Mutations in a minibinder against L-threonine 3-dehydrogenase

The target is mitochondrial L-threonine 3-dehydrogenase from Eumetazoa.

Target sequence: MQYYHHKFGVDFRSLRLPGVISGDTAPGGGTTDYAVSIFDHALQSGHFDCYLRSDTMLPMIYIKDCLRAIVEMLEAPEELLGLRTYNINAVSFNPEEIAKAIKKYVPEFTVDYQPDERQSIADSWPKRLDDSQAREDWNWNHKYDMDALVQVMLEVVGKRLGLSTSTSTSTTKASGVQ

Starting binder sequence: MEITKVLVLVLDEESRRLAERIFSEDEAEIVSSGEELRRSVRALGGRVRVLHVPRGDEAAARRFLEELQ

All structures and binding effects described here are computed, and none has been measured.

What happens when the binder changes I to P at position 3 and V to A at position 53? I3, in a loop, grazes target D11, while V53, in the third strand, rests against target L17. The pair is predicted to be harmful, and the starting design remains the parent. The mutant cannot be placed reliably on the target. Alanine may be too small to cover L17, though the proline could also contribute.

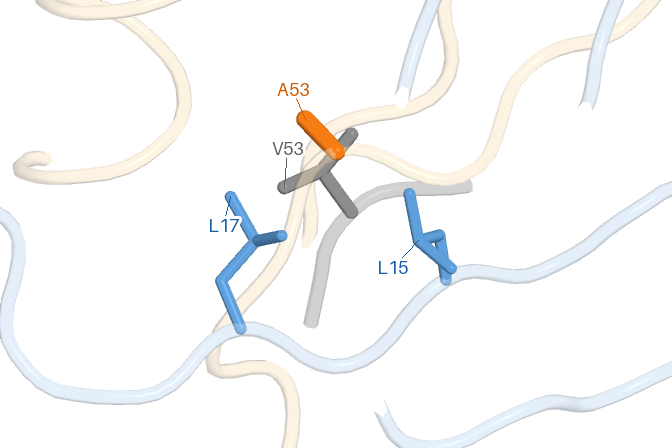
V to A at position 53, overlaid on the parent's pose, with the old side chain gray, the new one orange and target L15 and L17 blue. Each close-up shows one of several predicted models, with close polar atoms joined by dashes; the text follows the consensus of the predictions, so the two can differ.

How does the binder fare with F to N at position 23 and H to F at position 52? The loop residue F23 touches target I70 and L74. H52 lies against target F12 and S14, hydrogen bonds to S14, and pairs its backbone with R13 and L15. This mutant is predicted to be helpful and becomes the parent. N23 makes no lasting contact, while F52 keeps the packing and backbone pairing without the side-chain hydrogen bond. A nonpolar ring may suit target F12, but neither mutation can be credited alone.

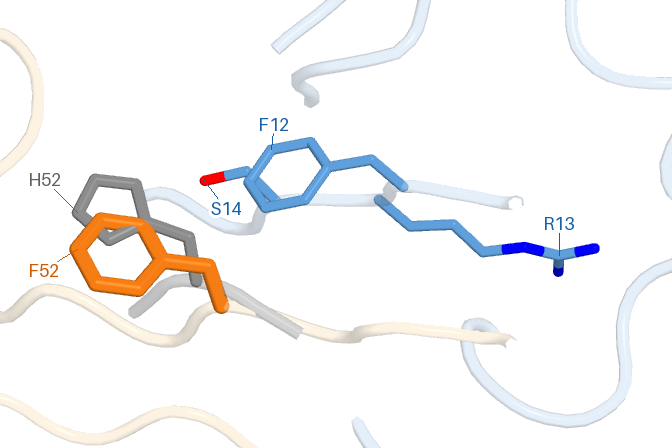
H to F at position 52, beside target F12, R13 and S14.

What follows from L to R at position 18 with F to L at position 52? L18, in the first helix, contacts target V20 and C66, and F52 covers target F12 and S14. The combination is predicted to be very harmful. No dependable binding arrangement emerges, possibly because arginine brings a charge into a nonpolar patch, although the lost ring may also matter.

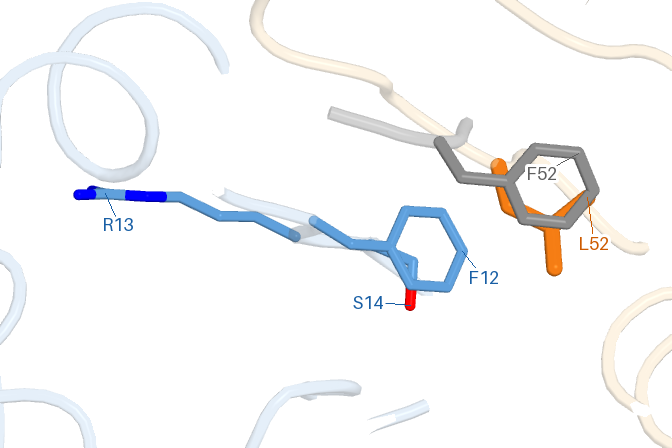
F to L at position 52, beside target F12, R13 and S14.

What do E to R at position 25 and L to I at position 37 do? Neither E25, in a loop, nor L37, in the second helix, touches the target consistently. Together the mutations are predicted to be helpful, and both are carried forward. R25 lies against target E75 and forms a backbone hydrogen bond with it, while I37 just brushes target V10. A positive side chain plausibly suits the acidic E75, though its share of the gain is uncertain.

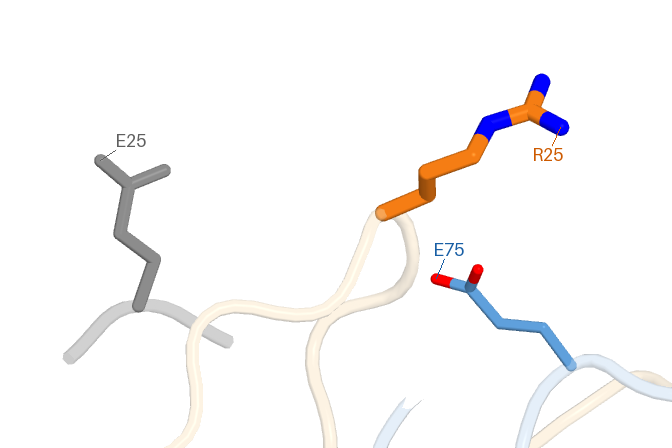
E to R at position 25 near target E75, with the earlier binder overlaid on the new pose.

What is the effect of P to I at position 54? This proline in the third strand has only glancing contact with target S14 through L17. The mutation is predicted to be helpful and joins the parent. I54 forms backbone hydrogen bonds with target L15 and L17 and leans against R16. Proline lacks a backbone NH, so replacing it probably lets the strands pair further along, even as binder V48 loses its bond to target G9 at the other end.

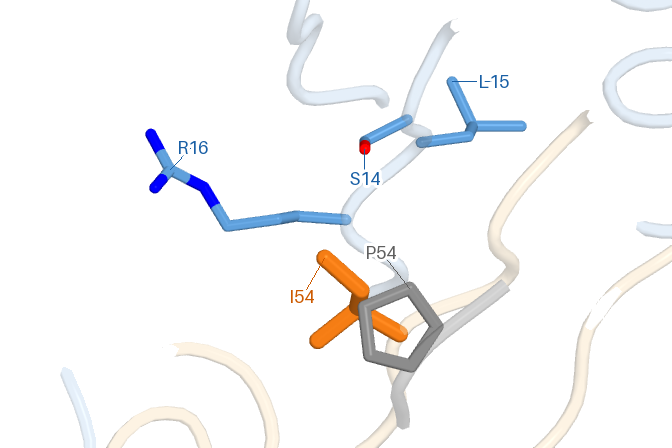
P to I at position 54, with target S14, L15 and R16.

What about V to T at position 53? In the parent, V53 nestles against target L17 and I70. The change is predicted to be very harmful. T53 touches the same residues, but binder L51 loses contact with target S14, and binder L65 with target F12. Because threonine is about the size of valine, the likely cost is a hydroxyl group placed among hydrophobic side chains.

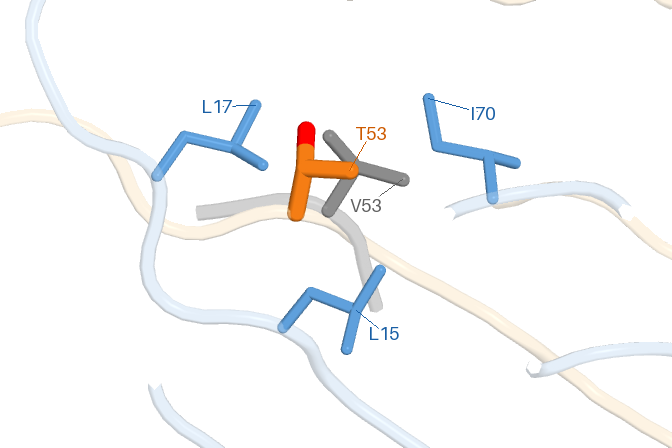
V to T at position 53, with target L15, L17 and I70.

How does a mutant with R to E at position 25 and V to F at position 48 compare? R25 now has a salt bridge to target E75, and the backbone of V48 pairs with target D11. These mutations are predicted to be very harmful. Neither new residue holds a contact, the binder shifts, and its L18 leaves target L67 and I70. The bulky ring may disturb the start of the third strand, but its effect is not separated from the charge reversal.

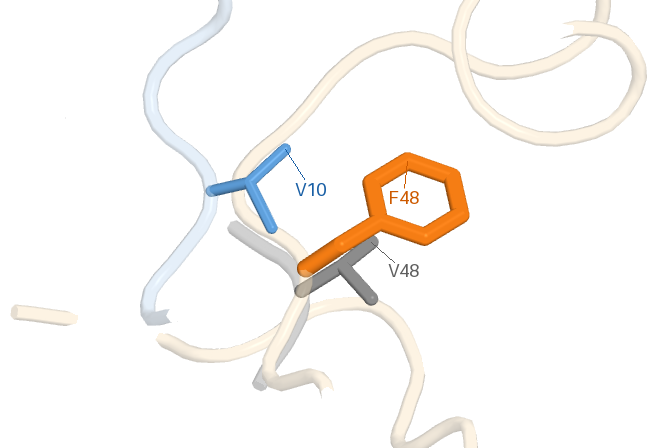
V to F at position 48, near target V10.

What comes of N to G at position 23 plus V to H at position 50? N23 skims target V71, whereas V50 pairs its backbone with target D11 and R13 and touches F12. The result is predicted to be very harmful, with no reliable placement on the target. A larger, more polar histidine may fit the paired strand poorly, and glycine may loosen the loop.

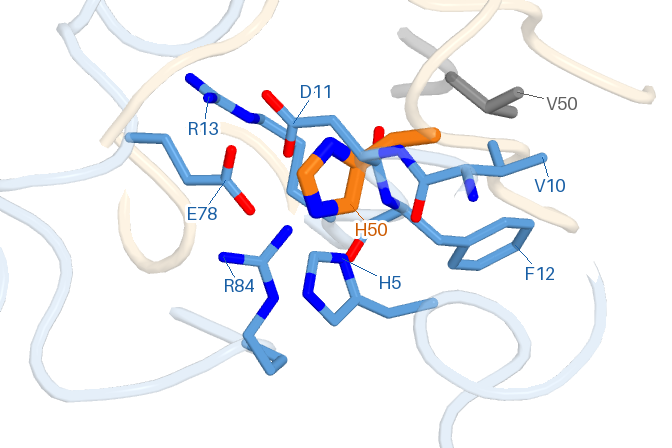
V to H at position 50, overlaid on the parent's pose, among target residues including V10, D11, F12 and R13.

What if the mutations are N to Y at position 23 and R to Q at position 49? N23 only just reaches target V71. R49 forms a salt bridge with target D11, hydrogen bonds to the backbone of L74, and lies against both and the like-charged R13. This pair is predicted to be very harmful. The binder docks differently, with Y23 making no stable contact and Q49 pairing with the backbone of target L17. Arginine's polar contacts may therefore help keep the strand in register.

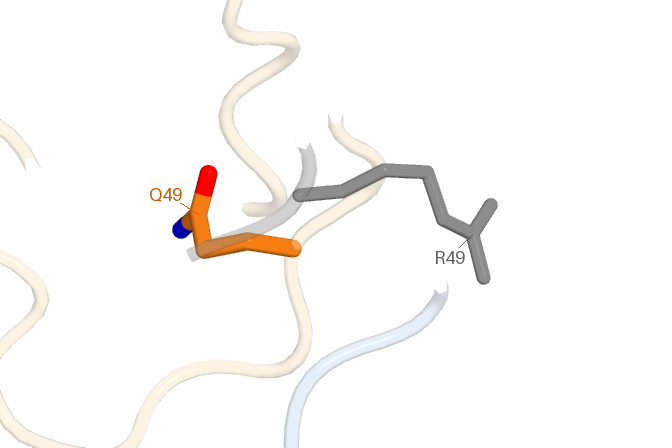
R to Q at position 49, with the earlier binder overlaid on the new pose and no target residue near enough to draw.

How do R to K at position 55 and L to F at position 65 affect the design? R55, in a loop, touches target L17 and V20, and L65, in the third helix, touches target M1 and F12. The mutations are predicted to be harmless but offer no clear gain, so the parent stays. Both new residues keep the same partners, presumably because one is still long and positive and the other still hydrophobic.

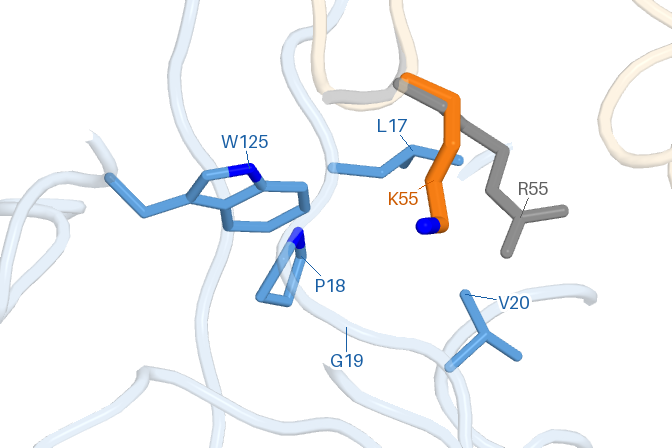
R to K at position 55, with target L17, P18, G19, V20 and W125.

What results from L to M at position 7 and V to E at position 53? L7, in the first strand, grazes target L74, and V53 contacts target L17 and I70. The mutant is predicted to be very harmful. M7 has no lasting contact, and E53 keeps target L17 but loses I70. A charge at this hydrophobic site is the likelier cause, in line with the threonine result.

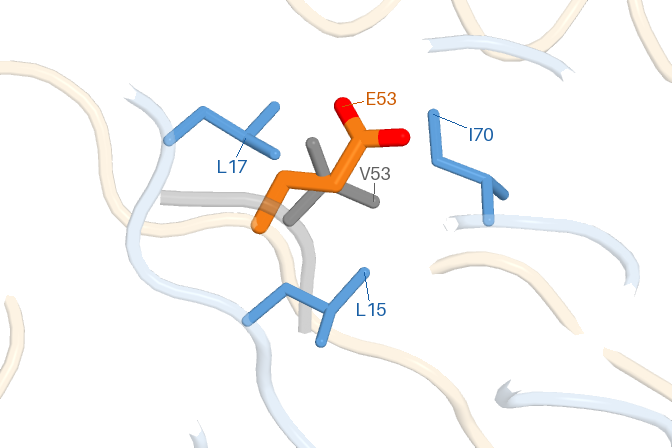
V to E at position 53, with target L15, L17 and I70.

And L to Q at position 51 with E to Y at position 66? L51 reaches both the target's strand, at R13 and S14, and its helix, at I70, M73 and L74. E66, in the binder's third helix, has no regular target partner. Together they are predicted to be very harmful, and no trustworthy complex emerges. Polar glutamine probably cannot replace leucine in this largely nonpolar site, though the tyrosine is not tested alone.

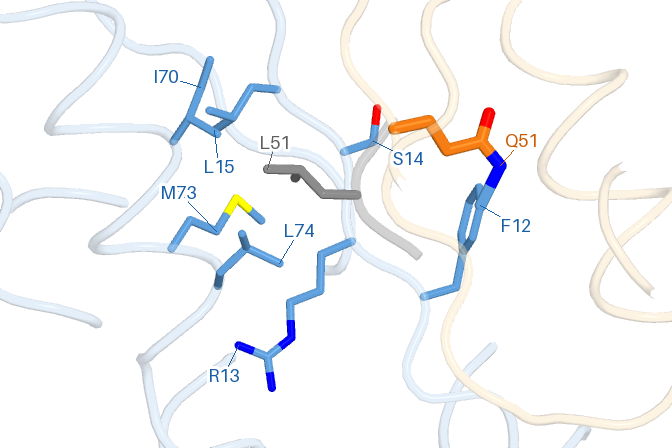
L to Q at position 51, with target F12 through L15, I70, M73 and L74.

What happens with L to R at position 18 and R to E at position 25? L18 sits against target C66, L67 and I70, and R25 bridges to target E75. This combination is predicted to be very harmful, leaving the binder's placement uncertain. Both mutants with arginine at position 18 behave this way, which suggests that the patch needs a hydrophobic partner.

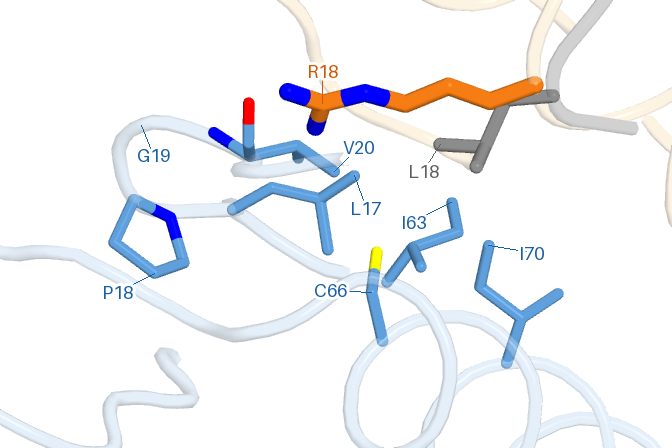
L to R at position 18, overlaid on the parent's pose, near target residues including V20, I63, C66 and I70.

How does the design respond to V to D at position 53 and Q to Y at position 69? V53 touches target L17 and I70, while the terminal Q69 has no consistent contact. The changes are predicted to be very harmful. Y69 gains target Y4, F8 and F12, but D53 merely brushes target L15, and binder I54 loses its backbone bond to target L17. The new packing apparently cannot offset a charge at position 53.

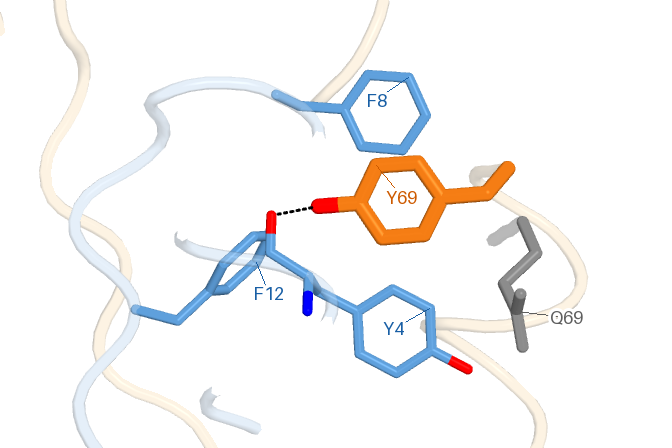
Q to Y at position 69 beside target Y4, F8 and F12, with the earlier binder overlaid on the new pose.

What do R to E at position 25 and F to G at position 52 bring? R25 pairs with target E75, and the ring of F52 covers target F12 and S14. The mutant is predicted to be harmless, about level with the parent, which is retained. E25 lets go of the target, and G52 keeps only its backbone bonds to target R13 and L15. Neither old side chain seems essential, although new hydrogen bonds from binder R38 to target Y4 and from binder G56 to target R16 may compensate.

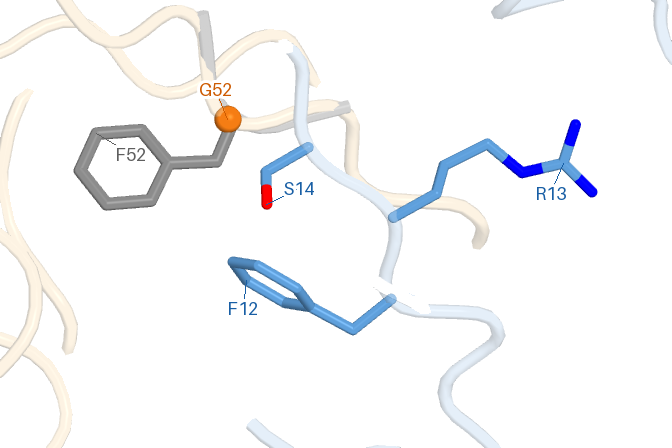
F to G at position 52, beside target F12, R13 and S14.

What about G to A at position 34 with L to Y at position 65? G34, in the second helix, makes no stable contact, and L65 touches target M1 and F12. The pair is predicted to be helpful and gives the new parent. Y65 keeps those contacts and adds a hydrogen bond to target S14, which the earlier phenylalanine had no hydroxyl to make. A34 remains off the interface but may steady its helix, so either mutation could contribute.

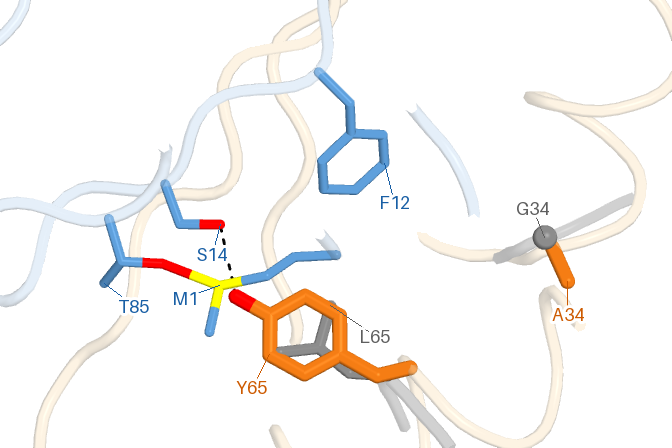
L to Y at position 65 and G to A at position 34, with target M1, F12, S14 and T85.

How do F to M at position 52 and E to Y at position 58 turn out? F52 lies against target F12 and S14, and E58, in the third helix, forms a salt bridge with target R16. They are predicted to be harmful. M52 preserves the old contacts, but Y58 touches target R16 without a salt bridge, and binder R25 loses target E75. Since position 52 accepted glycine, the lost charge at position 58 seems the likelier cause.

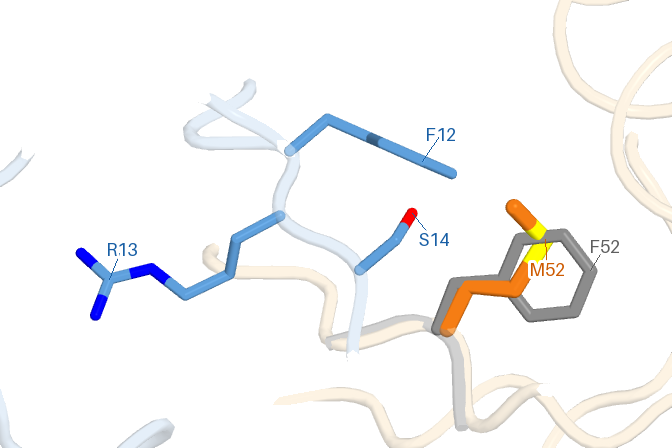
F to M at position 52, beside target F12, R13 and S14.

What is the effect of R to W at position 25 and V to N at position 48? R25 engages target E75, while V48 now only skims target V10 and D11. These mutations are predicted to be very harmful, and the mutant has no dependable pose. The contacts alone do not explain so large an effect, though asparagine generally favors strands less than valine does.

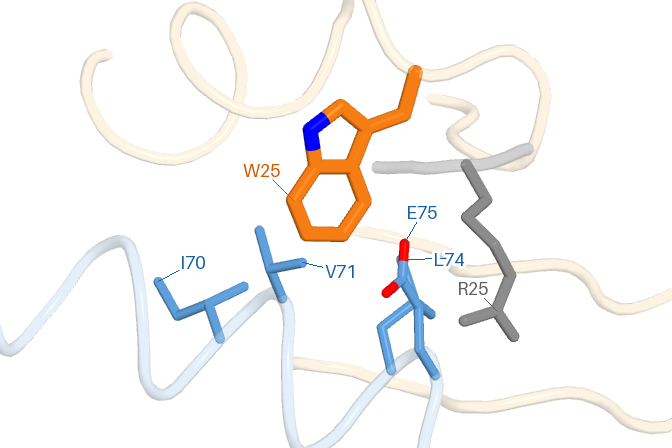
R to W at position 25, overlaid on the parent's pose, with target I70, V71, L74 and E75.

The best design carries N23, R25, A34, I37, F52, I54 and Y65, and together these mutations are predicted to be very helpful relative to the start.

Final binder sequence: MEITKVLVLVLDEESRRLAERINSRDEAEIVSSAEEIRRSVRALGGRVRVLFVIRGDEAAARRFYEELQ

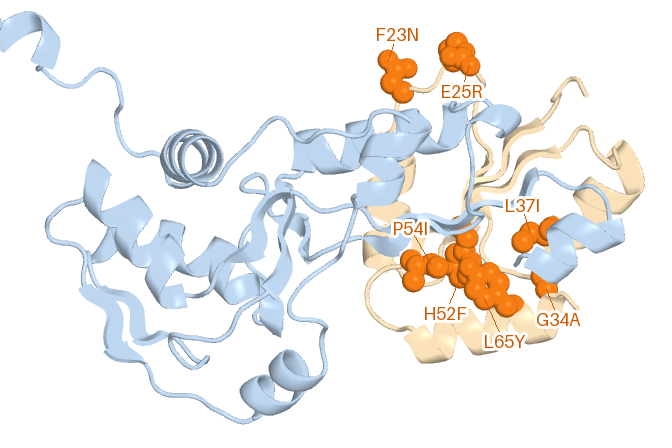
The final complex, with the target pale blue, the binder pale orange and side chains that differ from the start as orange spheres.

The predictions favor a binder strand that pairs with target D11 through L17 using the backbones of positions 50, 52 and 54, with no proline at 54. Side-chain identity seems to matter less at position 52 than at its neighbors. Hydrophobic binder residues L18, L51 and V53 cover the patch formed by target L17 and the helix from C66 to L74, while binder V50 and Y65 meet target F12, with the tyrosine also hydrogen bonding to target S14.

Around this core, the predictions favor opposite charges: binder R49 against target D11, binder E58 against target R16 and, less critically, binder R25 against target E75. The clearest thing to avoid is a polar or charged side chain at position 53. With less certainty, because they come from paired mutations, the predictions also disfavor arginine at 18, glutamine at 49 or 51, alanine at 53, and bulky or polar replacements for the valines at 48 and 50.